Q: The target is a GIY-YIG nuclease family protein from Streptomyces: MRTYVIGIEGSSLVKIGQTSVEPRERRGALQTGLPFELTLLWSVLGDYEAQLHERFAEYRVRGEWFDLSPLGDPLQVIQDAVKRLVVQSAIR

The starting binder is a nanobody: QVQLVESGGGLVQPRGSLRLSCAASGFISSIDFLSWYRQAPGKEREMVSTIGFVGSFTNYSDSVKGRFTISRDNAKNTVYLHMNSLKPEDTAVYYCNAFSDSENPWGQGTQVTVSS

Predicted complex (target, then binder):
């Protein structure tokens, strides 16, 4: 199970999801339903979707789509959040 | 499941205007984007415009940019395509198509005919 982040070219919107297949394949499946380019920004081993959705709930636009631009660079913000979750599970 | 019903097609004169509607029902909270496509006889279906239920995202094909406007009315769960400066080449069946993680349903289409 992997957590993935997908962006849209020219937009601050990001999709935070999880997948049991390769994130590149998940992006490709989603891409077939949309006439504009999706970009796989990042993926990580583990299922952090629920925790990330809860953490960023006030920046949710709709469903699994968020606008994290008020927090800075969305990718860095998400990566830092996952890093904290990993440290927390290691401490217990 | 999501159901889509298009309406508003018809016969119109060149340089005229028309508004198409795509009414969504069912599990509409799952819809992230909605697109209009069109297909003329003997041609492949082509993208016209997309609107996000996420943010203020809109996109247009080059052939309609500046002439068509996509909008939504969230209270009615309806997306509109405002078509202005219509040309005979805009003649087609117009379809709406929704996008979610799990399904991409299509409407049945509405005919737009621009007389030459």

A: All structures and binding outcomes here are computer predictions, not measurements.

Q: The binder's Phe33, in CDR1, sits against the target's Ile8, Leu34, Phe36 and Trp65. What does F33Y do?

A: By the model, this mutant is far less likely to bind than its parent, the starting design. No reliable placement emerges. Tyrosine adds only a hydroxyl, which is probably costly to bury in so nonpolar a patch.

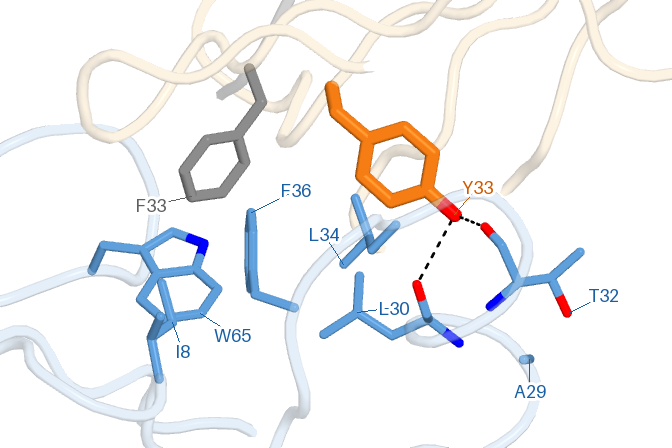
F33Y near the target's Ile8, Leu34, Phe36 and Trp65, with the old side chain gray, the new one orange and target residues blue. Dashes in these pictures mark polar contacts in a single prediction; some don't hold up in repeat predictions, and the text doesn't count them.

Q: In CDR3, Phe99 touches the target's Leu30, Gly33 and Leu34. How does F99E fare?

A: Predicted binding becomes much less likely, and the model cannot settle on a complex. Glutamate presumably brings an unpaired charge to a surface better suited to a ring.

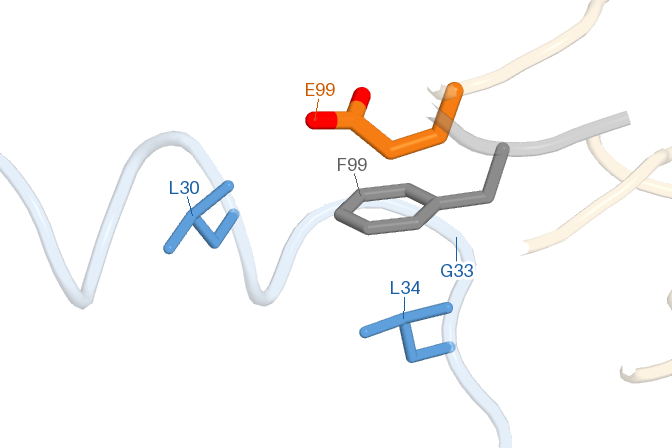
F99E beside the target's Leu30, Gly33 and Leu34.

Q: What about G52M/F53L/F99W? In CDR2, Gly52 has no consistent contact and Phe53 leans on the target's Arg62, while CDR3's Phe99 covers the target's Leu30, Gly33 and Leu34.

A: This mutant is more likely to bind, by the model, and becomes the parent. Met52 reaches the target's Leu13, Val61 and Trp65, and Leu53 stays against Arg62. Trp99 keeps the old contacts and adds a hydrogen bond to the target's Leu30 backbone. The binder's Phe57 picks up the target's Ser11 and Leu13, while its Val54 loses Leu13. Filling empty space and adding a hydrogen bond could both help, but no swap can be credited alone.

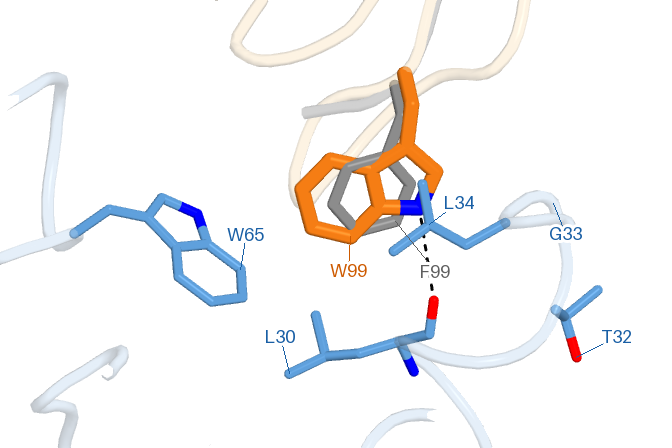
F99W with the target's Leu30, Thr32, Gly33, Leu34 and Trp65.

Q: Gly55 in CDR2 just grazes the target's Val61. What happens with G55D?

A: The model finds binding far less likely and offers no dependable structure. The loop may need glycine's flexibility, or a charge may sit poorly beside the valine.

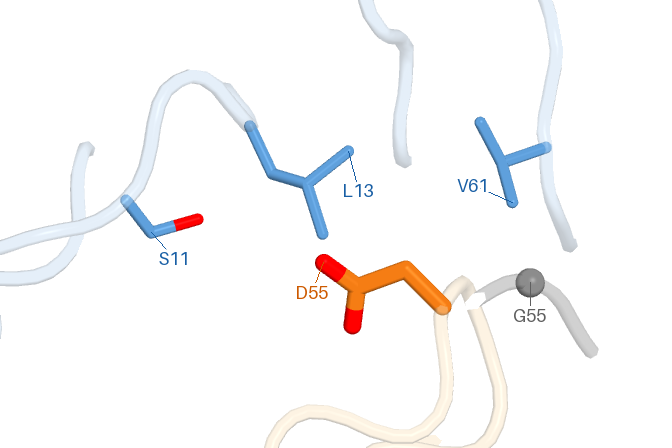
G55D near the target's Ser11, Leu13 and Val61.

Q: And S29Y, where CDR1's Ser29 only brushes the target's Arg62?

A: It is less likely to bind than the parent, by the model. Tyr29 makes the same marginal contact, so the contacts do not explain the decline.

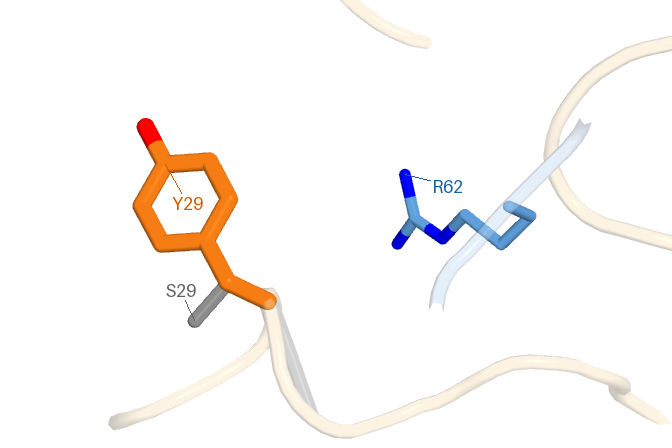
S29Y beside the target's Arg62.

Q: The binder's Met52 rests on the target's Leu13, Val61 and Trp65. What does M52R give?

A: A mutant with much poorer predicted odds of binding, and no trustworthy pose. Arginine is long like methionine, but its charged tip probably suits neither these nonpolar neighbors nor the target's nearby Arg62.

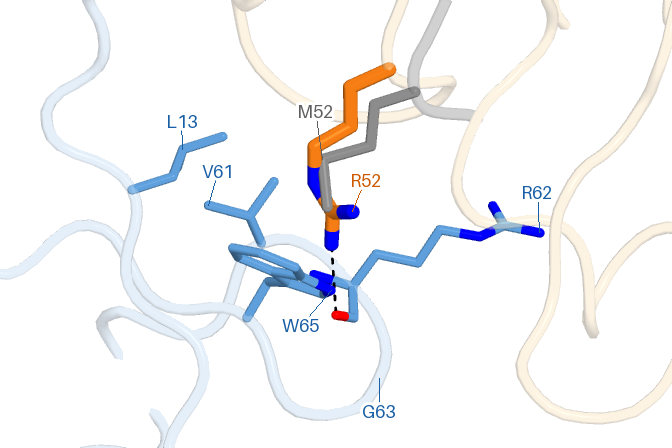
M52R among the target's Leu13, Val61, Arg62 and Trp65.

Q: Asn104 in CDR3 has a glancing contact with the target's Gly33. How does N104L compare?

A: Binding is far less likely, by the model. Leu104 finds no lasting partner on the target. So little contact is lost that the cause is unclear, though asparagine might support the loop's shape.

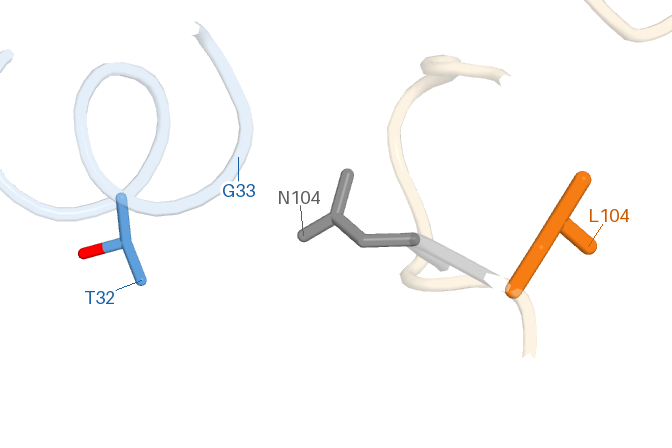
N104L near the target's Thr32 and Gly33.

Q: CDR2's Phe57 lies across the target's Ile8, Ser11, Leu13 and Phe36. What comes of F57H?

A: The modelled chance of binding drops sharply, leaving the binder's position uncertain. Histidine's smaller, more polar ring is probably a poor cover for this largely hydrophobic patch.

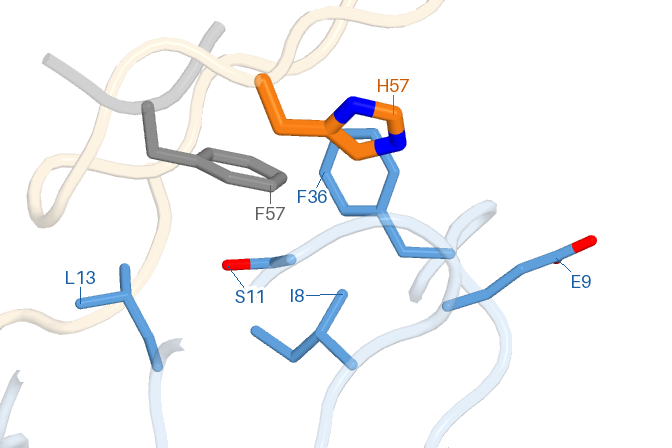
F57H with the target's Ile8, Ser11, Leu13 and Phe36.

Q: The binder's Leu53 leans on the target's Arg62. What does L53R change?

A: By the model, it is about as likely to bind, and the parent stays. Arg53 puts a like charge near the target's Arg62, which nevertheless gains a salt bridge with the binder's Asp32 and backbone hydrogen bonds with its Ser29 and Ser30. The binder's Ile28 loses its bond to that arginine, and its Val54 leaves the target's Val61. Gains and losses plausibly cancel.

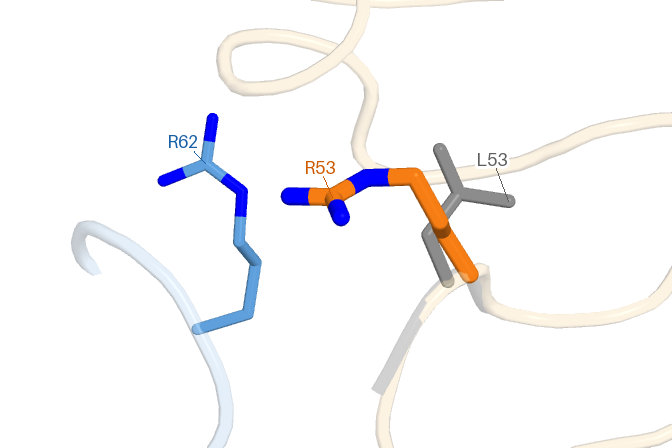
L53R beside the target's Arg62.

Q: What about F57I, replacing the binder's ring that meets the target's Ile8, Ser11, Leu13 and Phe36?

A: The model rates it far less likely to bind and cannot place it convincingly. Taken with the histidine mutant, this suggests the site wants a broad, nonpolar ring, and that hydrophobicity alone is insufficient.

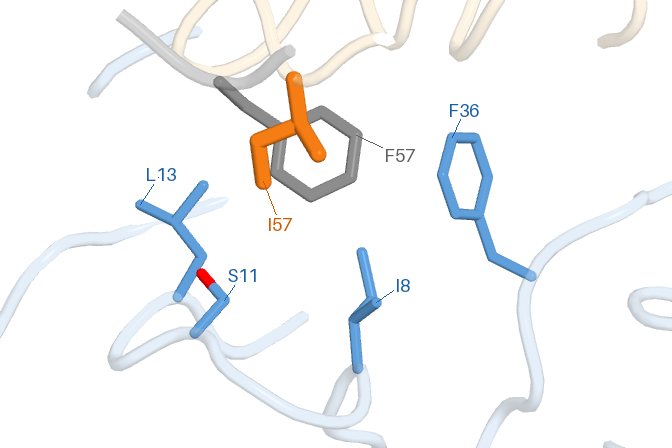
F57I near the target's Ile8, Ser11, Leu13 and Phe36.

Q: Thr50 in CDR2 touches the target's Phe36. How does T50M do?

A: Its predicted likelihood of binding falls steeply. Met50 reaches the target's Leu34, Pro35 and Phe36. The binder's Met47 and Asn59 also gain Phe36, and its Trp99 bonds to the target's Thr32 backbone. However, the binder's Phe33 and Phe57 both lose the target's Phe36, and Phe57 loses Ile8 too. The longer side chain seems to displace aromatic packing worth more than the contacts it adds.

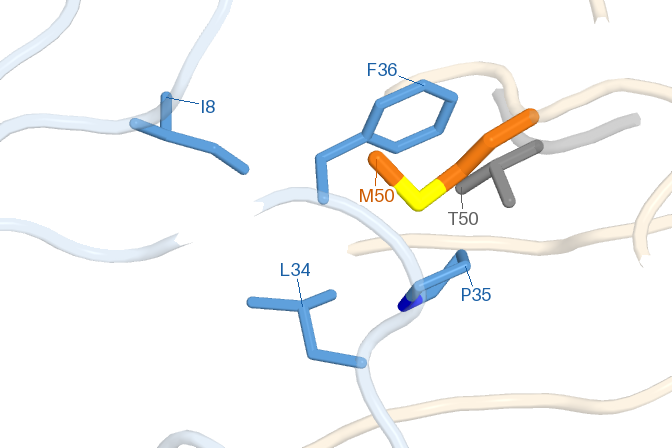
T50M with the target's Ile8, Leu34, Pro35 and Phe36.

Q: CDR1's Asp32 lies against the target's Trp65 and hydrogen-bonds to it. What follows from D32N?

A: This mutant is much less likely to bind, by the model. Asn32 still touches Trp65 but bonds to the target's Arg62 backbone instead, and the binder's Asp101 loses its salt bridge to the target's Arg26. A carboxylate may be the better acceptor for the tryptophan's ring NH.

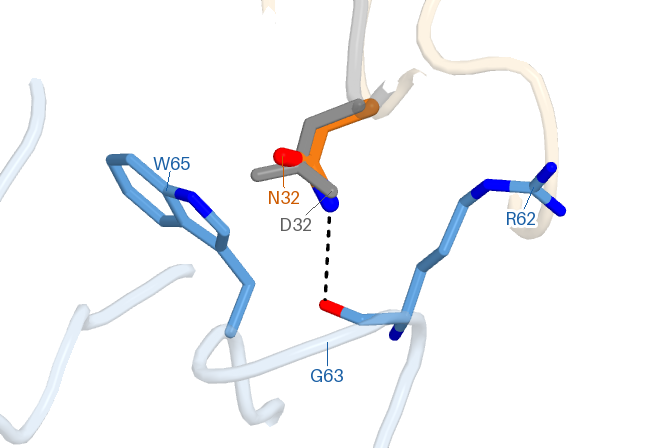
D32N near the target's Arg62, Gly63 and Trp65.

Q: Asp101 in CDR3 forms salt bridges with the target's Lys15 and Arg26, close to its like-charged Glu64. And D101Q?

A: Predicted binding is essentially unchanged, so the parent is kept. Gln101 hydrogen-bonds to both basic residues. Relief from Glu64's repulsion may offset the lost salt bridges.

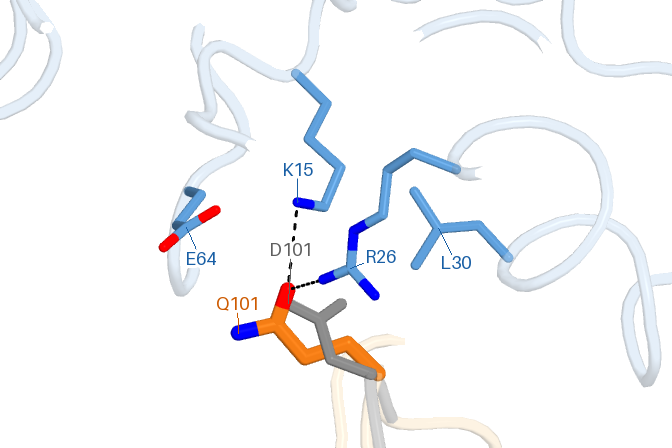
D101Q among the target's Lys15, Arg26, Leu30 and Glu64.

Q: How does F33M/S35V/T50D fare? The binder's Phe33 meets the target's Leu34, Phe36 and Trp65, CDR1's Ser35 skims the target's Pro35, and CDR2's Thr50 touches Phe36.

A: The model makes it far less likely to bind, with no reliable complex to inspect. Losing a ring and putting a charge beside the target's Phe36 are both plausible causes, but the swaps cannot be separated.

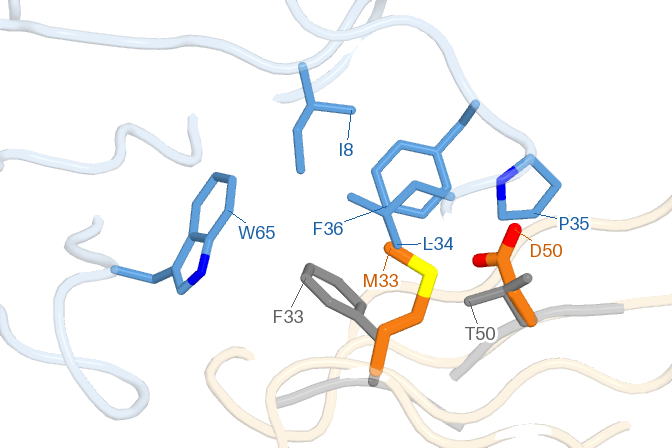
F33M and T50D, laid onto the parent's pose, with the target's Ile8, Leu34, Pro35, Phe36 and Trp65.

Q: What does D101E do to the binder's Asp101, which pairs with the target's Lys15 and Arg26 near Glu64?

A: It makes binding more likely, by the model, and this mutant becomes the parent. Glu101 keeps both salt bridges, remains near Glu64, and now also nestles against the target's Lys15 and Leu30. Glutamine is equally long and brings no gain, so reach and charge probably work together.

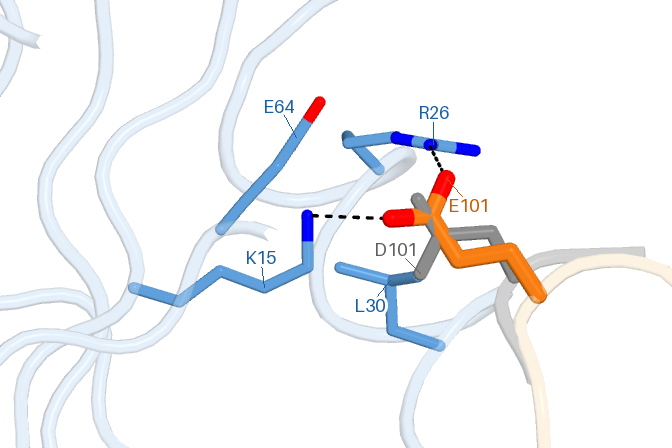
D101E among the target's Lys15, Arg26, Leu30 and Glu64.

Q: CDR2's Val54 presses on the target's Val61 and Arg62. What happens with V54G?

A: By the model, the mutant is far more likely to bind, and it takes over as parent. Gly54 hardly contacts either residue. However, the binder's Met52 now touches the target's Arg62, its Leu53 gains a backbone hydrogen bond to that arginine, and its Phe33 regains the target's Ile8. Removing a branched side chain may let the loop settle closer.

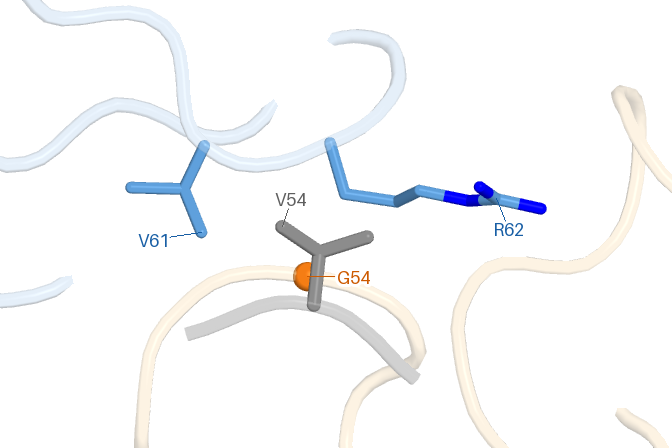
V54G beside the target's Val61 and Arg62.

Q: And F33W/W99I/E101M? The binder's Phe33 meets the target's Ile8, Leu34, Phe36 and Trp65. Its Trp99 covers the target's Leu30, Gly33 and Leu34 and bonds to the Leu30 and Thr32 backbones, while its Glu101 bridges to the target's Lys15 and Arg26.

A: Binding is predicted to be much less likely. Trp33 keeps the same neighbors, but Ile99 retains only Gly33 and Leu34, Met101 has no stable contact, and the binder's Asp32 loses its hydrogen bond to the target's Trp65. The lost polar links probably matter, though no single swap can be blamed.

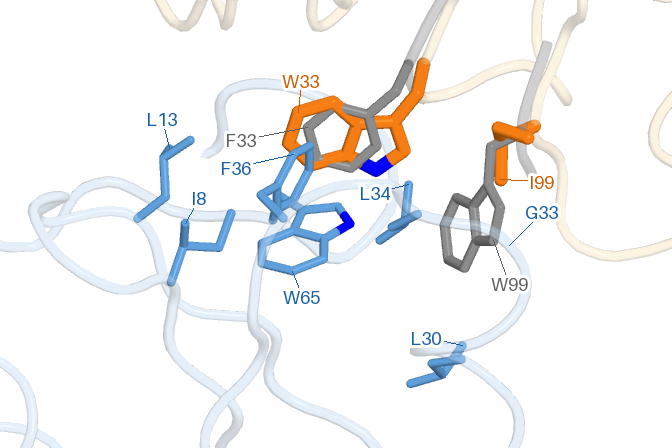
F33W and W99I with the target's Ile8, Leu30, Gly33, Leu34, Phe36 and Trp65.

Q: What about F57Y/N59D/E101L? In CDR2, Phe57 spans the target's Ile8, Ser11, Leu13 and Phe36, and Asn59 grazes that Phe36. CDR3's Glu101 holds the target's Lys15, Arg26 and Leu30.

A: The model judges it less likely to bind. Tyr57 and Asp59 keep their predecessors' contacts, while Leu101 only skims its neighbors. The missing salt bridges are the most visible suspect, but the other swaps may contribute.

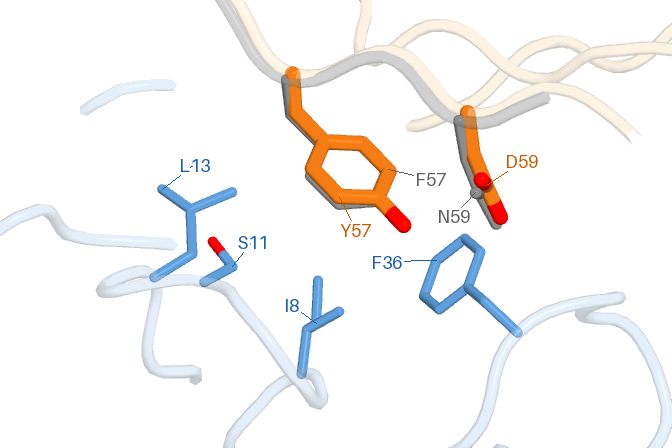
F57Y and N59D near the target's Ile8, Ser11, Leu13 and Phe36.

Q: How does L53I/G55K/F57P compare? The binder's Leu53 touches and hydrogen-bonds to the target's Arg62, its Gly55 brushes the target's Val61, and its Phe57 covers the patch around the target's Leu13.

A: It is far less likely to bind, by the model. Ile53 touches Arg62 without the hydrogen bond, Lys55 lies against Val61, and Pro57 keeps only Leu13. The target's Arg62 loses the binder's Met52 but gains a backbone bond with its Ser29, and the binder's Thr50 reaches the target's Pro35. Losing the ring and constraining the loop probably outweigh the gains.

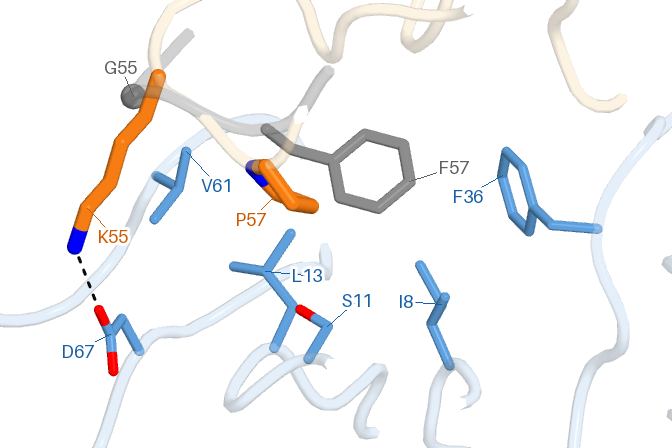
F57P and G55K with the target's Ile8, Ser11, Leu13, Phe36 and Val61.

Q: Which design comes out best?

A: The one carrying G52M/F53L/V54G/F99W/D101E. By the model, it is far more likely to bind than the start, and its interface is confidently predicted: QVQLVESGGGLVQPRGSLRLSCAASGFISSIDFLSWYRQAPGKEREMVSTIMLGGSFTNYSDSVKGRFTISRDNAKNTVYLHMNSLKPEDTAVYYCNAWSESENPWGQGTQVTVSS

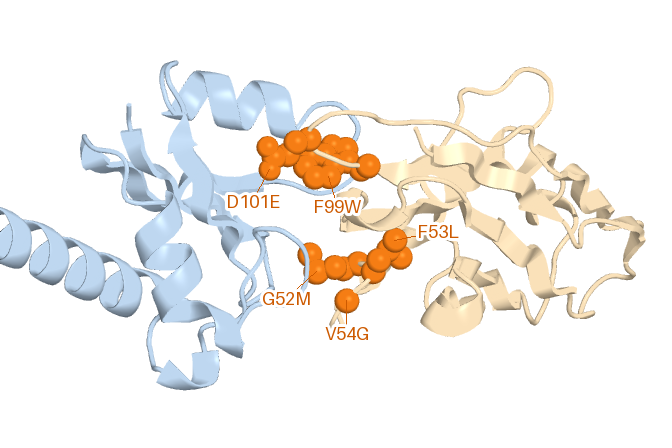
The whole final complex, target pale blue and binder pale orange, with side chains that differ from the start as orange spheres.

Q: What does this target want from a binder?

A: The predictions favor nonpolar cover for the target's Ile8, Leu13, Leu34, Phe36 and Trp65, supplied by the binder's Phe33, Met52 and Phe57. In CDR3, they favor a large aromatic at 99, where tryptophan also bonds to the target's backbone, and glutamate at 101 to reach the target's Lys15 and Arg26. The binder's Asp32 holds the target's Trp65, while its Ile28, Ile31 and Leu53 make backbone hydrogen bonds to the target's Arg62.

They also favor leaving room, with a small threonine at binder position 50 and glycines at 54 and 55. They disfavor charges against the hydrophobic surface, a hydroxyl on the ring at 33, smaller side chains at 57, and bulk that adds contacts at the expense of the aromatic packing.